Target: GIY-YIG domain-containing protein from Alphaproteobacteria

Target sequence: MSRRFPFIAVYMMSSRPGGPLYTGVTADLNRRIYEHQSGLADGFTRKYNCKMLVWYEMHDLMGAAIQREKRIKKYPRRWKVNLIEAMNPEWRDLSETLWHN

Starting nanobody, numbered sequentially along the chain: QLQLVESGGGLVQPGGSLRLSCEASGFISRINFTGWYRQAPGKQRELVAFINRLGITQYADSVKGRFTISRDNAKNTVYLQMNSLRPEDTAIYYCAAFTLEGFSFVAYWGKGTPVTVSS

Modelled complex:
């Protein structure tokens, strides 16, 4: 059986390895990353050209994701970098597996 | 036309191990993620582990250090190695594959394989 799957996630965007970090949360990660990469999202990611998805964490419930995002936003930069490098040590753009075939 | 078949469940004592297998067939080239979920009676289905096309994994906090998800691309099979099993791991374990259709993911679910951890 199959059905539409909302990809609830907390995520981080950047423009380059070691670059500026944007933390967000979304109920639909694939659509949200498309918005960032297309320049349709305003604010920080447009201003700093943060179009690379460098980290994400899938969640079953939006409430848990929102609380996680709030905690991560308060992390020192080093802790955010530790999260990224544990999953993605080369700071690759992870969006390839989310919305590209 | 994507089919998933789980196997490897059963009855095991606390502290024991099981390896679950999820073999995919059909249009497997469209799979973006594969994951293991579990559901105990009266509880919500919860993510246990997933693995993406790049081999990046995520685990539920309750299983970190005890469970390992892996993939054999030649066999189109994803495994869940479950070590140090506890009674609270008792559930029906479901394999799920997620394909991209436009901008949306679509989940395809197996029928599940029961795991009972009991002394």
């Amino acid at each position: 059986m199959s059905r539409r799957f909302p990809f609830i996630a907390v995520y981080m965007m950047s423009s380059r390895p070691g670059g500026p970090l944007y933390t967000g949360v979304t109920a639909d990660l694939n659509r949200r990353i498309y918005e960032h990469q297309s320049g349709l999202a305003d604010g920080f990611t447009r201003k700093y050209n943060c179009k690379m998805l460098v980290w994400y964490e899938m969640h079953d419930l939006m409430g848990a994701a929102i609380q996680r995002e709030k905690r991560i936003k308060k992390y020192p930069r080093r802790w955010k970098v530790n999260l990224i490098e544990a999953m993605n040590p080369e700071w690759r753009d992870l969006s390839e597996t989310l919305w590209h075939n | 036309q994507l089919q998933l078949v789980e196997s490897g469940g059963g009855l095991v004592q606390p502290g024991g191990s099981l390896r679950l297998s999820c073999e995919a067939s059909g249009f497997i080239s469209r799979i973006n993620f594969t994951g293991w979920y579990r559901q105990a009676p009266g509880k919500q289905r919860e993510l246990v582990a997933f693995i993406n096309r790049l081999g990046i994994t995520q685990y539920a906090d309750s299983v970190k250090g005890r469970f390992t998800i892996s993939r054999d691309n030649a066999k189109n099979t994803v495994y869940l190695q479950m070590n140090s099993l506890r009674p609270e791991d008792t559930a029906i374990y479901y394999c799920a594959a997620f394909t991209l259709e436009g901008f949306s993911f679509v989940a395809y679910w197996g029928k599940g394989t029961p795991v009972t951890v009991s002394s």

The structures and binding effects described here, however plausible, were computed rather than measured.

## Variant 1

The binder was mutated from F to Y at position 33 and F to L at position 103. F33 had touched target F7, while F103 lay against target Y34 and W99 and hydrogen-bonded through its backbone to N30. Carrying both mutations, the binder formed a predicted interaction that roughly matched the starting design's, so the start was retained. L103 kept the old contacts, and Y33 added target M58 and a hydrogen bond to Y56, without evident benefit.

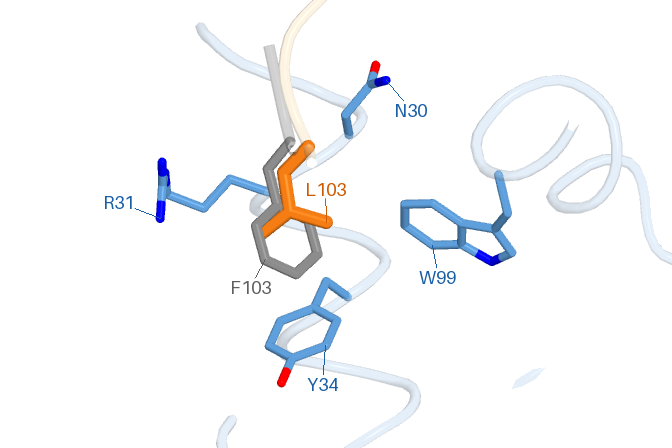
F to L at position 103, with the old side chain gray, the new one orange, and target N30, Y34 and W99 blue. The close-ups each come from a single predicted structure, whose polar contacts are dashed; the text follows the consensus of the predictions, so the two can differ.

## Variant 2

The mutations were R to I at position 53, which touched target T97, and F to W at position 105, which sat among target F5, F7, N30 and L98. The pair was predicted to render the binder less potent than the start. I53 added target H100 and W105 kept the phenylalanine's partners, so the contacts did not explain the decline.

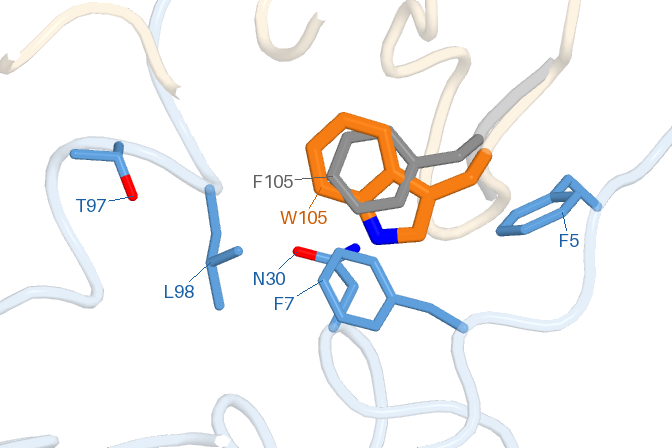
F to W at position 105, among target F5, F7, N30 and L98.

## Variant 3

L to T at position 54, beside target R92 and T97, was paired with F to S at position 98, against target F5. Predicted binding moved sharply downward from the start. No reliable complex emerged. Both mutations exchanged hydrophobic bulk for a small polar group, which may have left too little surface to bury.

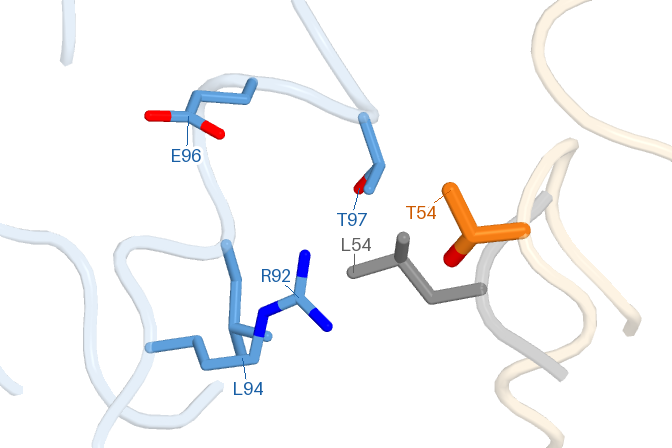
L to T at position 54, near target R92, E96 and T97.

## Variant 4

This variant combined F to R at position 98 with F to W at position 105, two CDR3 sites that both touched target F5. The predicted effect was much weaker binding than the start's. The binder could not be placed with confidence. A charge beside the target's F5 ring was a plausible cause, though it was not tested alone.

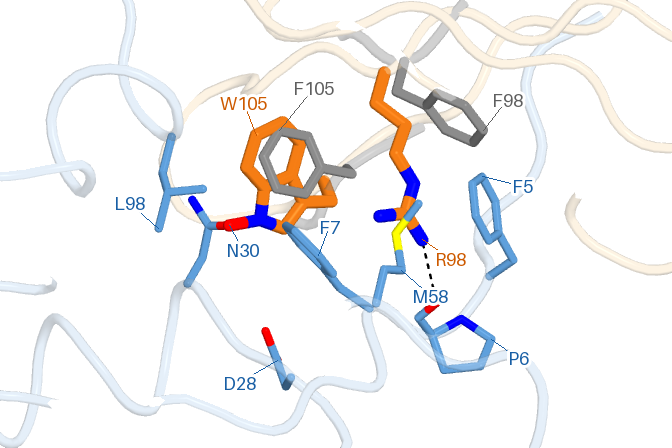
F to R at position 98 and F to W at position 105, near target F5, F7 and N30.

## Variant 5

L to I at position 54 came with A to K at position 107. L54 had rested on target R92 and T97, and A107 had paired its backbone with that of target R3. Versus the start, this was predicted to be the weaker binder. I54 kept only target T97, and K107 met target F5 but lost the backbone bond. Either loss could have mattered.

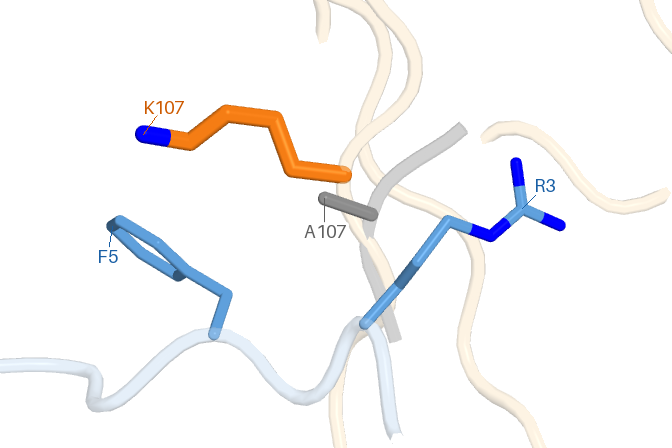
A to K at position 107, beside target R3 and F5.

## Variant 6

The binder received F to V at position 105, among target F5, F7, N30 and L98, and Y to V at position 108, against target S2. With these valines, it formed a weaker modelled interaction than the start. V105 retained its backbone bond to target F5 but no longer reached N30 or L98, and V108 only grazed target S2. Valine was probably too short at one or both sites.

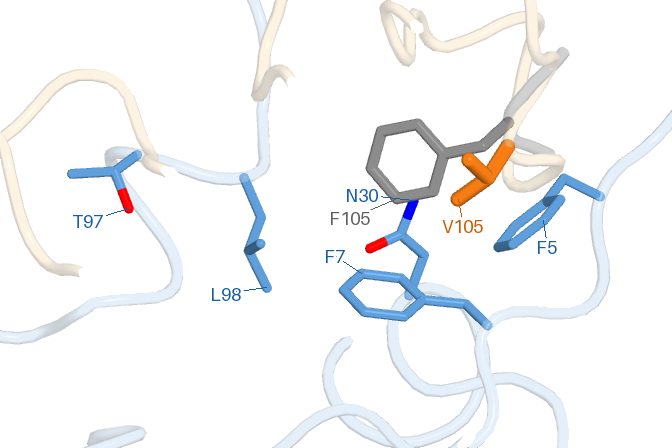
F to V at position 105, with target F5, F7, N30 and L98.

## Variant 7

F to I at position 33 accompanied S to W at position 104. F33 had contacted target F7, and S104 had hydrogen-bonded to target R4. The mutations were expected to leave the binder less potent than the start. I33 made only glancing contact, while W104 lay against target R4 and D28 without the hydrogen bond. Binder F103 and F105 also lost contacts, suggesting that the bulky indole disturbed its neighbours.

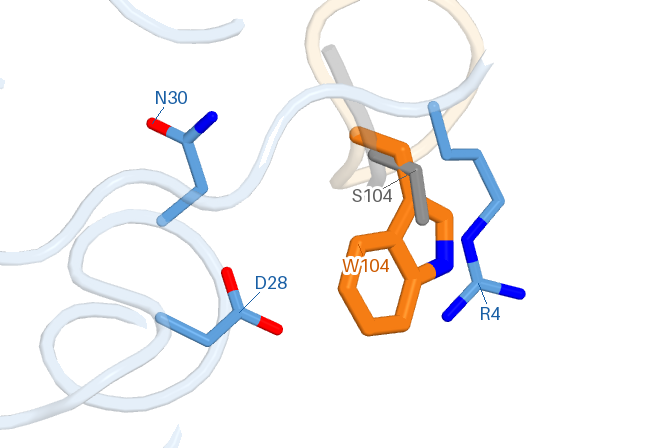
S to W at position 104, near target R4, D28 and N30.

## Variant 8

The mutations were F to H at position 50, which covered target Y56 and M58, and F to Y at position 103, which engaged target N30, Y34 and W99. The computed direction of binding was downward, leaving the start in place. H50 kept only target M58, and Y103 only target Y34. These more polar rings may have been poorer partners for the target's aromatic side chains.

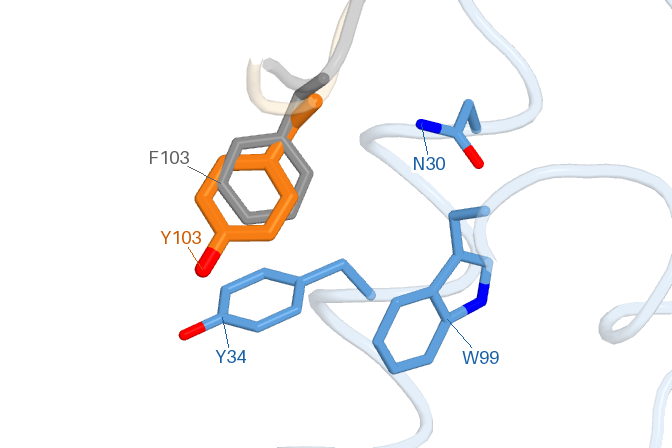
F to Y at position 103, beside target N30, Y34 and W99.

## Variant 9

R to T at position 30, which had no lasting target contact, was combined with F to L at position 98, against target F5. The predicted effect was stronger binding, and this became the best design so far. T30 stayed uninvolved and L98 still touched target F5. Binder Y37 gained contact with that ring as F105 lost it, and binder F33 reached target Y56. Leucine may have let its neighbours settle while keeping the site hydrophobic, although a contribution from T30 could not be excluded.

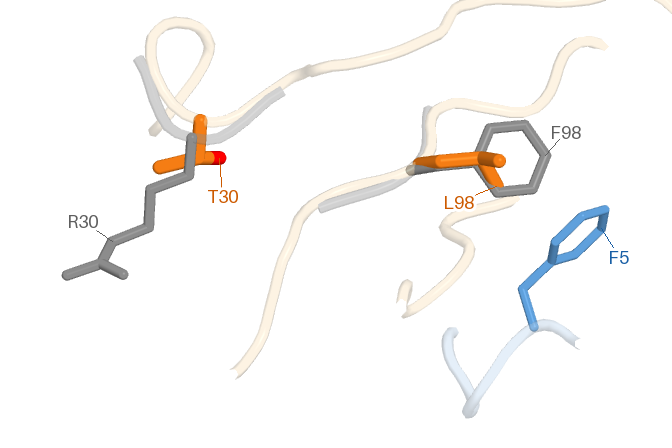
F to L at position 98 and R to T at position 30, with target F5.

## Variant 10

The new background received E to S at position 101 and F to W at position 105. E101 had no consistent partner, while F105 touched target F7 and N30 and paired with the F5 backbone. Versus the best design so far, this was the stronger binder in prediction, and both mutations were carried forward.

S101 remained free. W105 added packing against target F5 and L98 and a hydrogen bond to N30, although binder F103 lost target N30 and Y34. Since the same tryptophan had appeared in weaker variants 2 and 4, its value may have depended on the surrounding mutations, or the gain may have come from removing the glutamate.

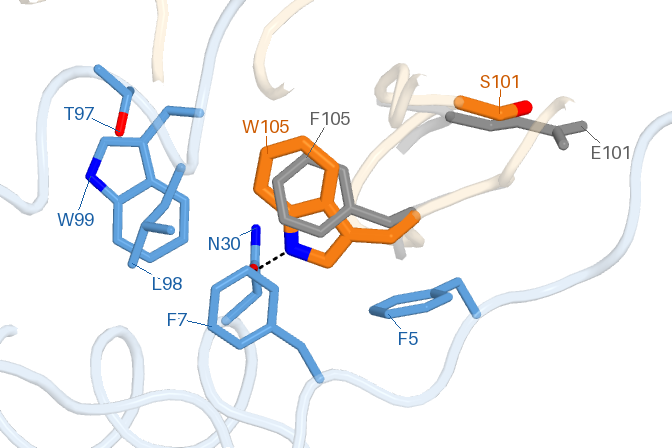
F to W at position 105 and E to S at position 101, with target F5, F7, N30 and L98.

## Variant 11

T to Q at position 99, which only brushed target N101, came with L to M at position 100, which rested on target L98, W99 and H100. Carrying these, the binder formed a weaker predicted interaction than the best design so far. Q99 remained marginal. M100 gained a backbone hydrogen bond to target N101 but lost H100, and binder R53 lost target N101. Branched leucine perhaps fitted the target's tail better than flexible methionine.

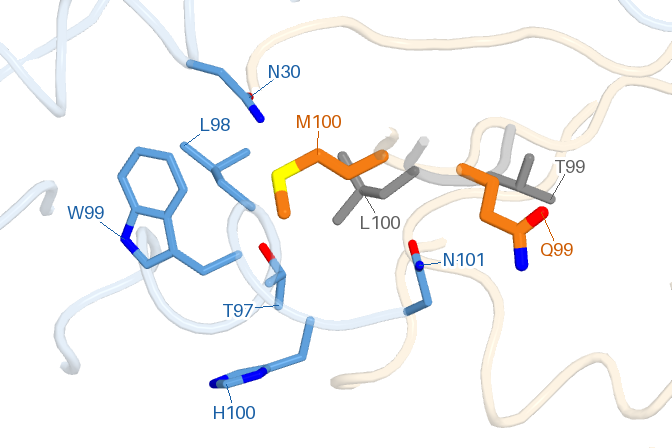
L to M at position 100 and T to Q at position 99, near target L98, W99, H100 and N101.

## Variant 12

The mutations were W to Y at position 105, which touched target F5, F7, N30 and L98, and Y to R at position 108, beside target S2. They were predicted to make the binder less potent than the best design so far. Y105 kept the packing but hydrogen-bonded to the backbone of target T97 and L98 instead of to N30, and R108 shifted to target M1. The new bonds apparently did not repay what the two replacements cost.

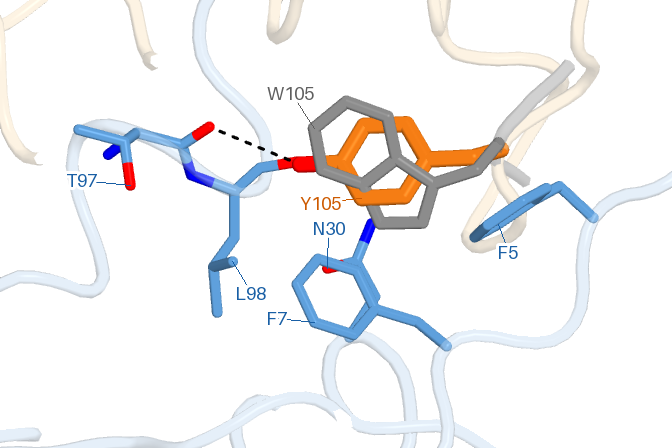
W to Y at position 105, among target F5, F7, N30, T97 and L98.

## Variant 13

L to K at position 98, against target F5 and F7, was paired with Y to I at position 108, against target S2. Predicted binding fell steeply from the best design so far. No dependable binding arrangement was found. As with arginine in variant 4, burying a charge against the target's phenylalanines was the likelier problem.

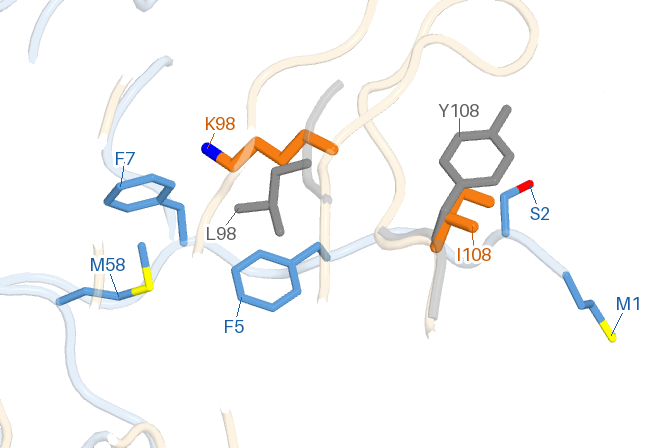
L to K at position 98 and Y to I at position 108, laid onto the earlier design's pose, with target S2, F5 and F7.

## Variant 14

This variant introduced F to L at position 33, which touched target F7 and Y56, and V to E at position 106, which touched target S2. The expected effect was stronger binding, and it became the best design so far. L33 lay against target F7 and M58, while E106 and Y108 both met target R3; binder W105 lost target L98. Leucine may have suited the hydrophobic patch, and glutamate may have complemented the arginine's charge, though no salt bridge was identified. Neither mutation was tested separately.

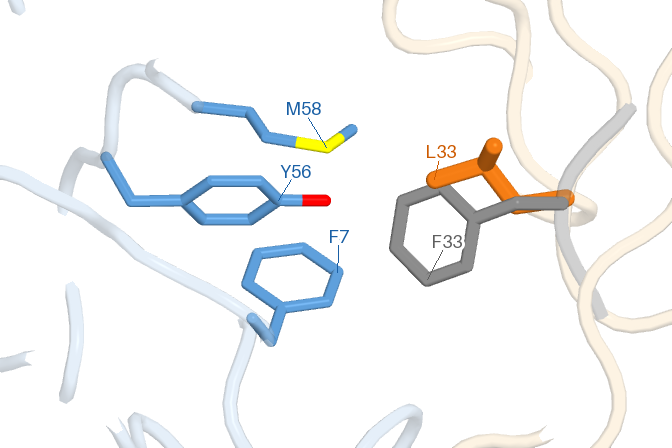
F to L at position 33, beside target F7, Y56 and M58.

## Variant 15

L to I at position 54, now against target E96 and T97, accompanied L to D at position 98, against target F5 and F7. Versus the best design so far, this was predicted to be a far weaker binder. Its placement was too uncertain to assign contacts. Stripping water from aspartate beside aromatic rings is costly, which would fit the earlier results for polar residues at binder position 98.

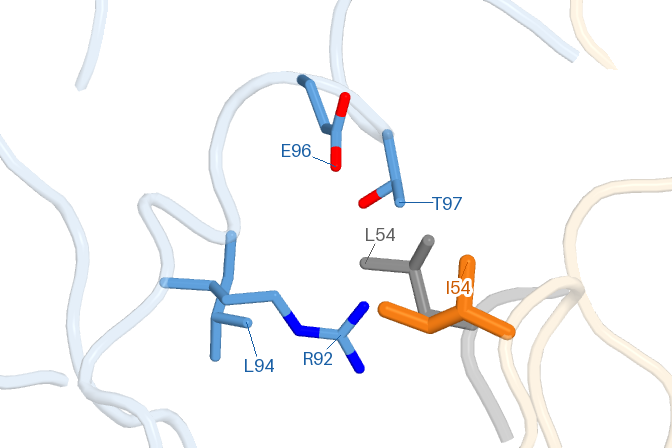
L to I at position 54, laid onto the earlier design's pose, near target E96 and T97.

## Variant 16

The mutations were N to L at position 32 and R to K at position 53. Both old side chains had hydrogen-bonded to the target backbone, N32 at T97 and H100, and R53 at E96 and H100. So altered, the binder formed a much weaker computed interaction than the best design so far. No trustworthy pose resulted. Leucine's side chain cannot hydrogen-bond and lysine lacks arginine's broad bonding group, so the hold on the target's tail probably suffered.

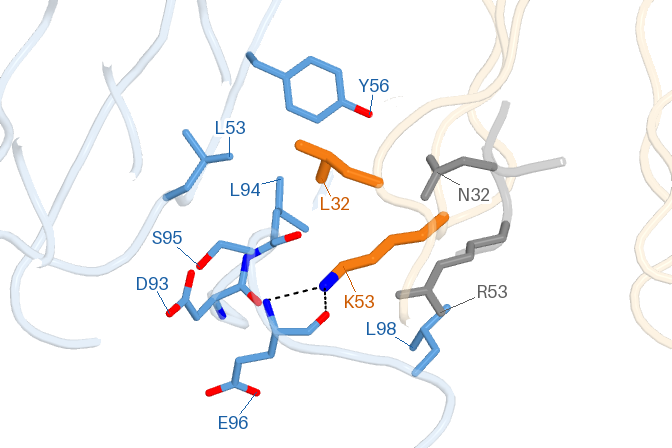
R to K at position 53 and N to L at position 32, with target Y56, L94, E96 and L98.

## Variant 17

L to Y at position 100 came with Y to W at position 108. L100 had contacted target L98 through N101, and Y108 had touched target R3. The pair was predicted to render the binder less potent than the best design so far. Y100 touched only target N30 and W99, W108 found no stable partner, and binder F103 lost target W99. The larger side chains may not have fitted the available space.

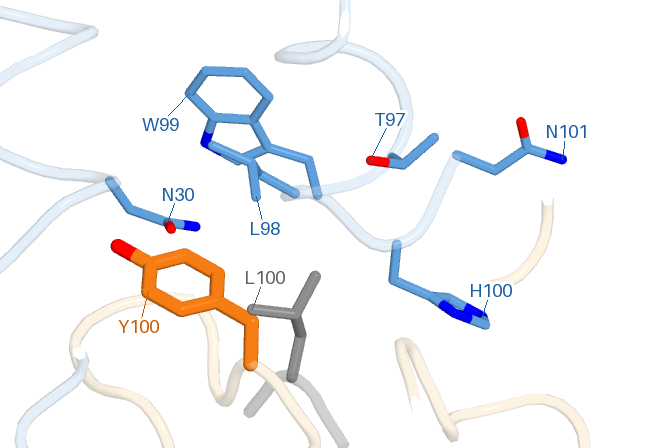
L to Y at position 100, near target N30, L98, W99 and H100.

## Variant 18

W to M at position 105 was combined with A to Y at position 107. The old residues had made backbone pairings with target F5 and R3, respectively. Modelled binding went sharply downward from the best design so far. The binder adopted a different pose without either pairing: M105 met target N30, R31 and Y34, while Y107 touched target F5 and hydrogen-bonded to D28. Side-chain shape probably helped keep the two backbones aligned.

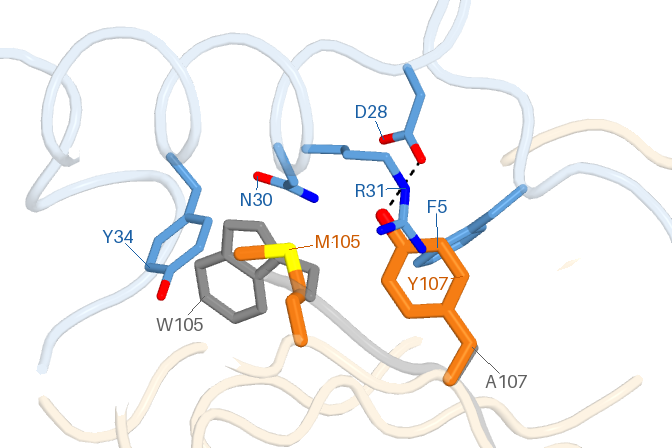
W to M at position 105 and A to Y at position 107, with the old binder laid onto the new pose, near target F5, D28, N30 and Y34.

## Variant 19

The mutations were L to Q at position 54, against target E96 and T97, and E to K at position 106, against target R3. The predicted effect was much weaker binding than that of the best design so far. Q54 kept only target T97, K106 moved to target R4, and hydrogen bonds to target H100 and N101 were lost. Binder R45 also lay close to target R3, so repulsion between positive charges plausibly contributed.

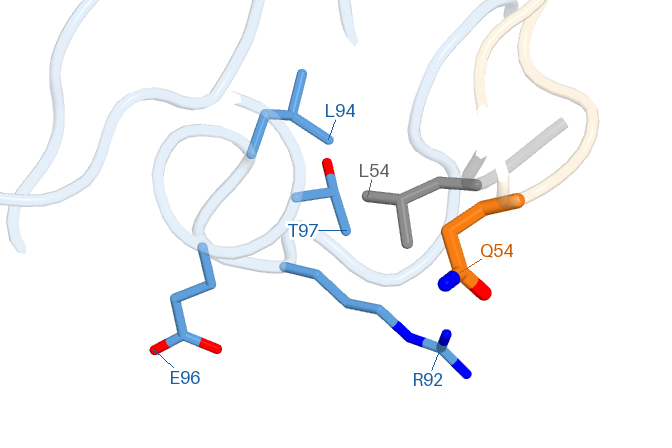
L to Q at position 54, near target R92, E96 and T97.

## The resulting design

Variant 14 was the best overall, with predicted binding far stronger than the start's. It carried R to T at position 30, F to L at positions 33 and 98, E to S at position 101, F to W at position 105, and V to E at position 106.

Final sequence: QLQLVESGGGLVQPGGSLRLSCEASGFISTINLTGWYRQAPGKQRELVAFINRLGITQYADSVKGRFTISRDNAKNTVYLQMNSLRPEDTAIYYCAALTLSGFSWEAYWGKGTPVTVSS

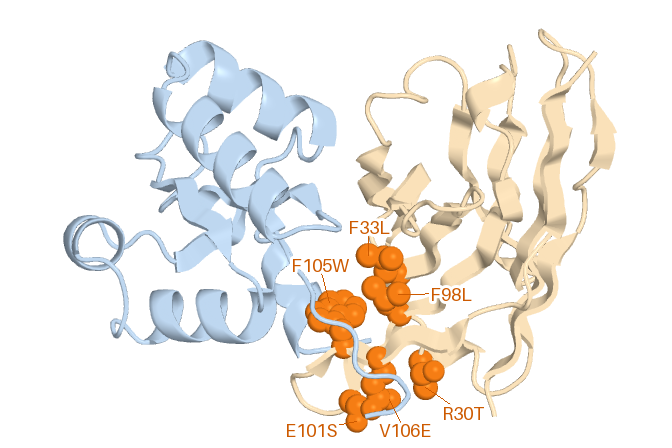
The whole final complex, with the target pale blue, the binder pale orange, and side chains that differ from the start as orange spheres.

## What this target wants from a binder

Because mutations always came in pairs, preferences at single positions remained inferences. The predictions favored hydrophobic cover for target F5, F7, Y56 and M58, supplied by binder L33, Y37, F50, L98 and W105. Along the target's N-terminus, they favored backbone pairing through a large aromatic residue at binder position 105 and a small one at 107, with acidic E106 and aromatic Y108 beside target R3. At the target's C-terminal tail, they favored hydrogen-bond donors at binder positions 32 and 53 and leucines at 54 and 100.

The predictions argued most consistently against polar or charged residues at binder position 98, where every variant carrying one fared far worse. They also disfavored variants with lysine at binder positions 106 or 107, near the target's arginines, with nonaromatic residues at 105, or with extra bulk at 100, 104 or 107.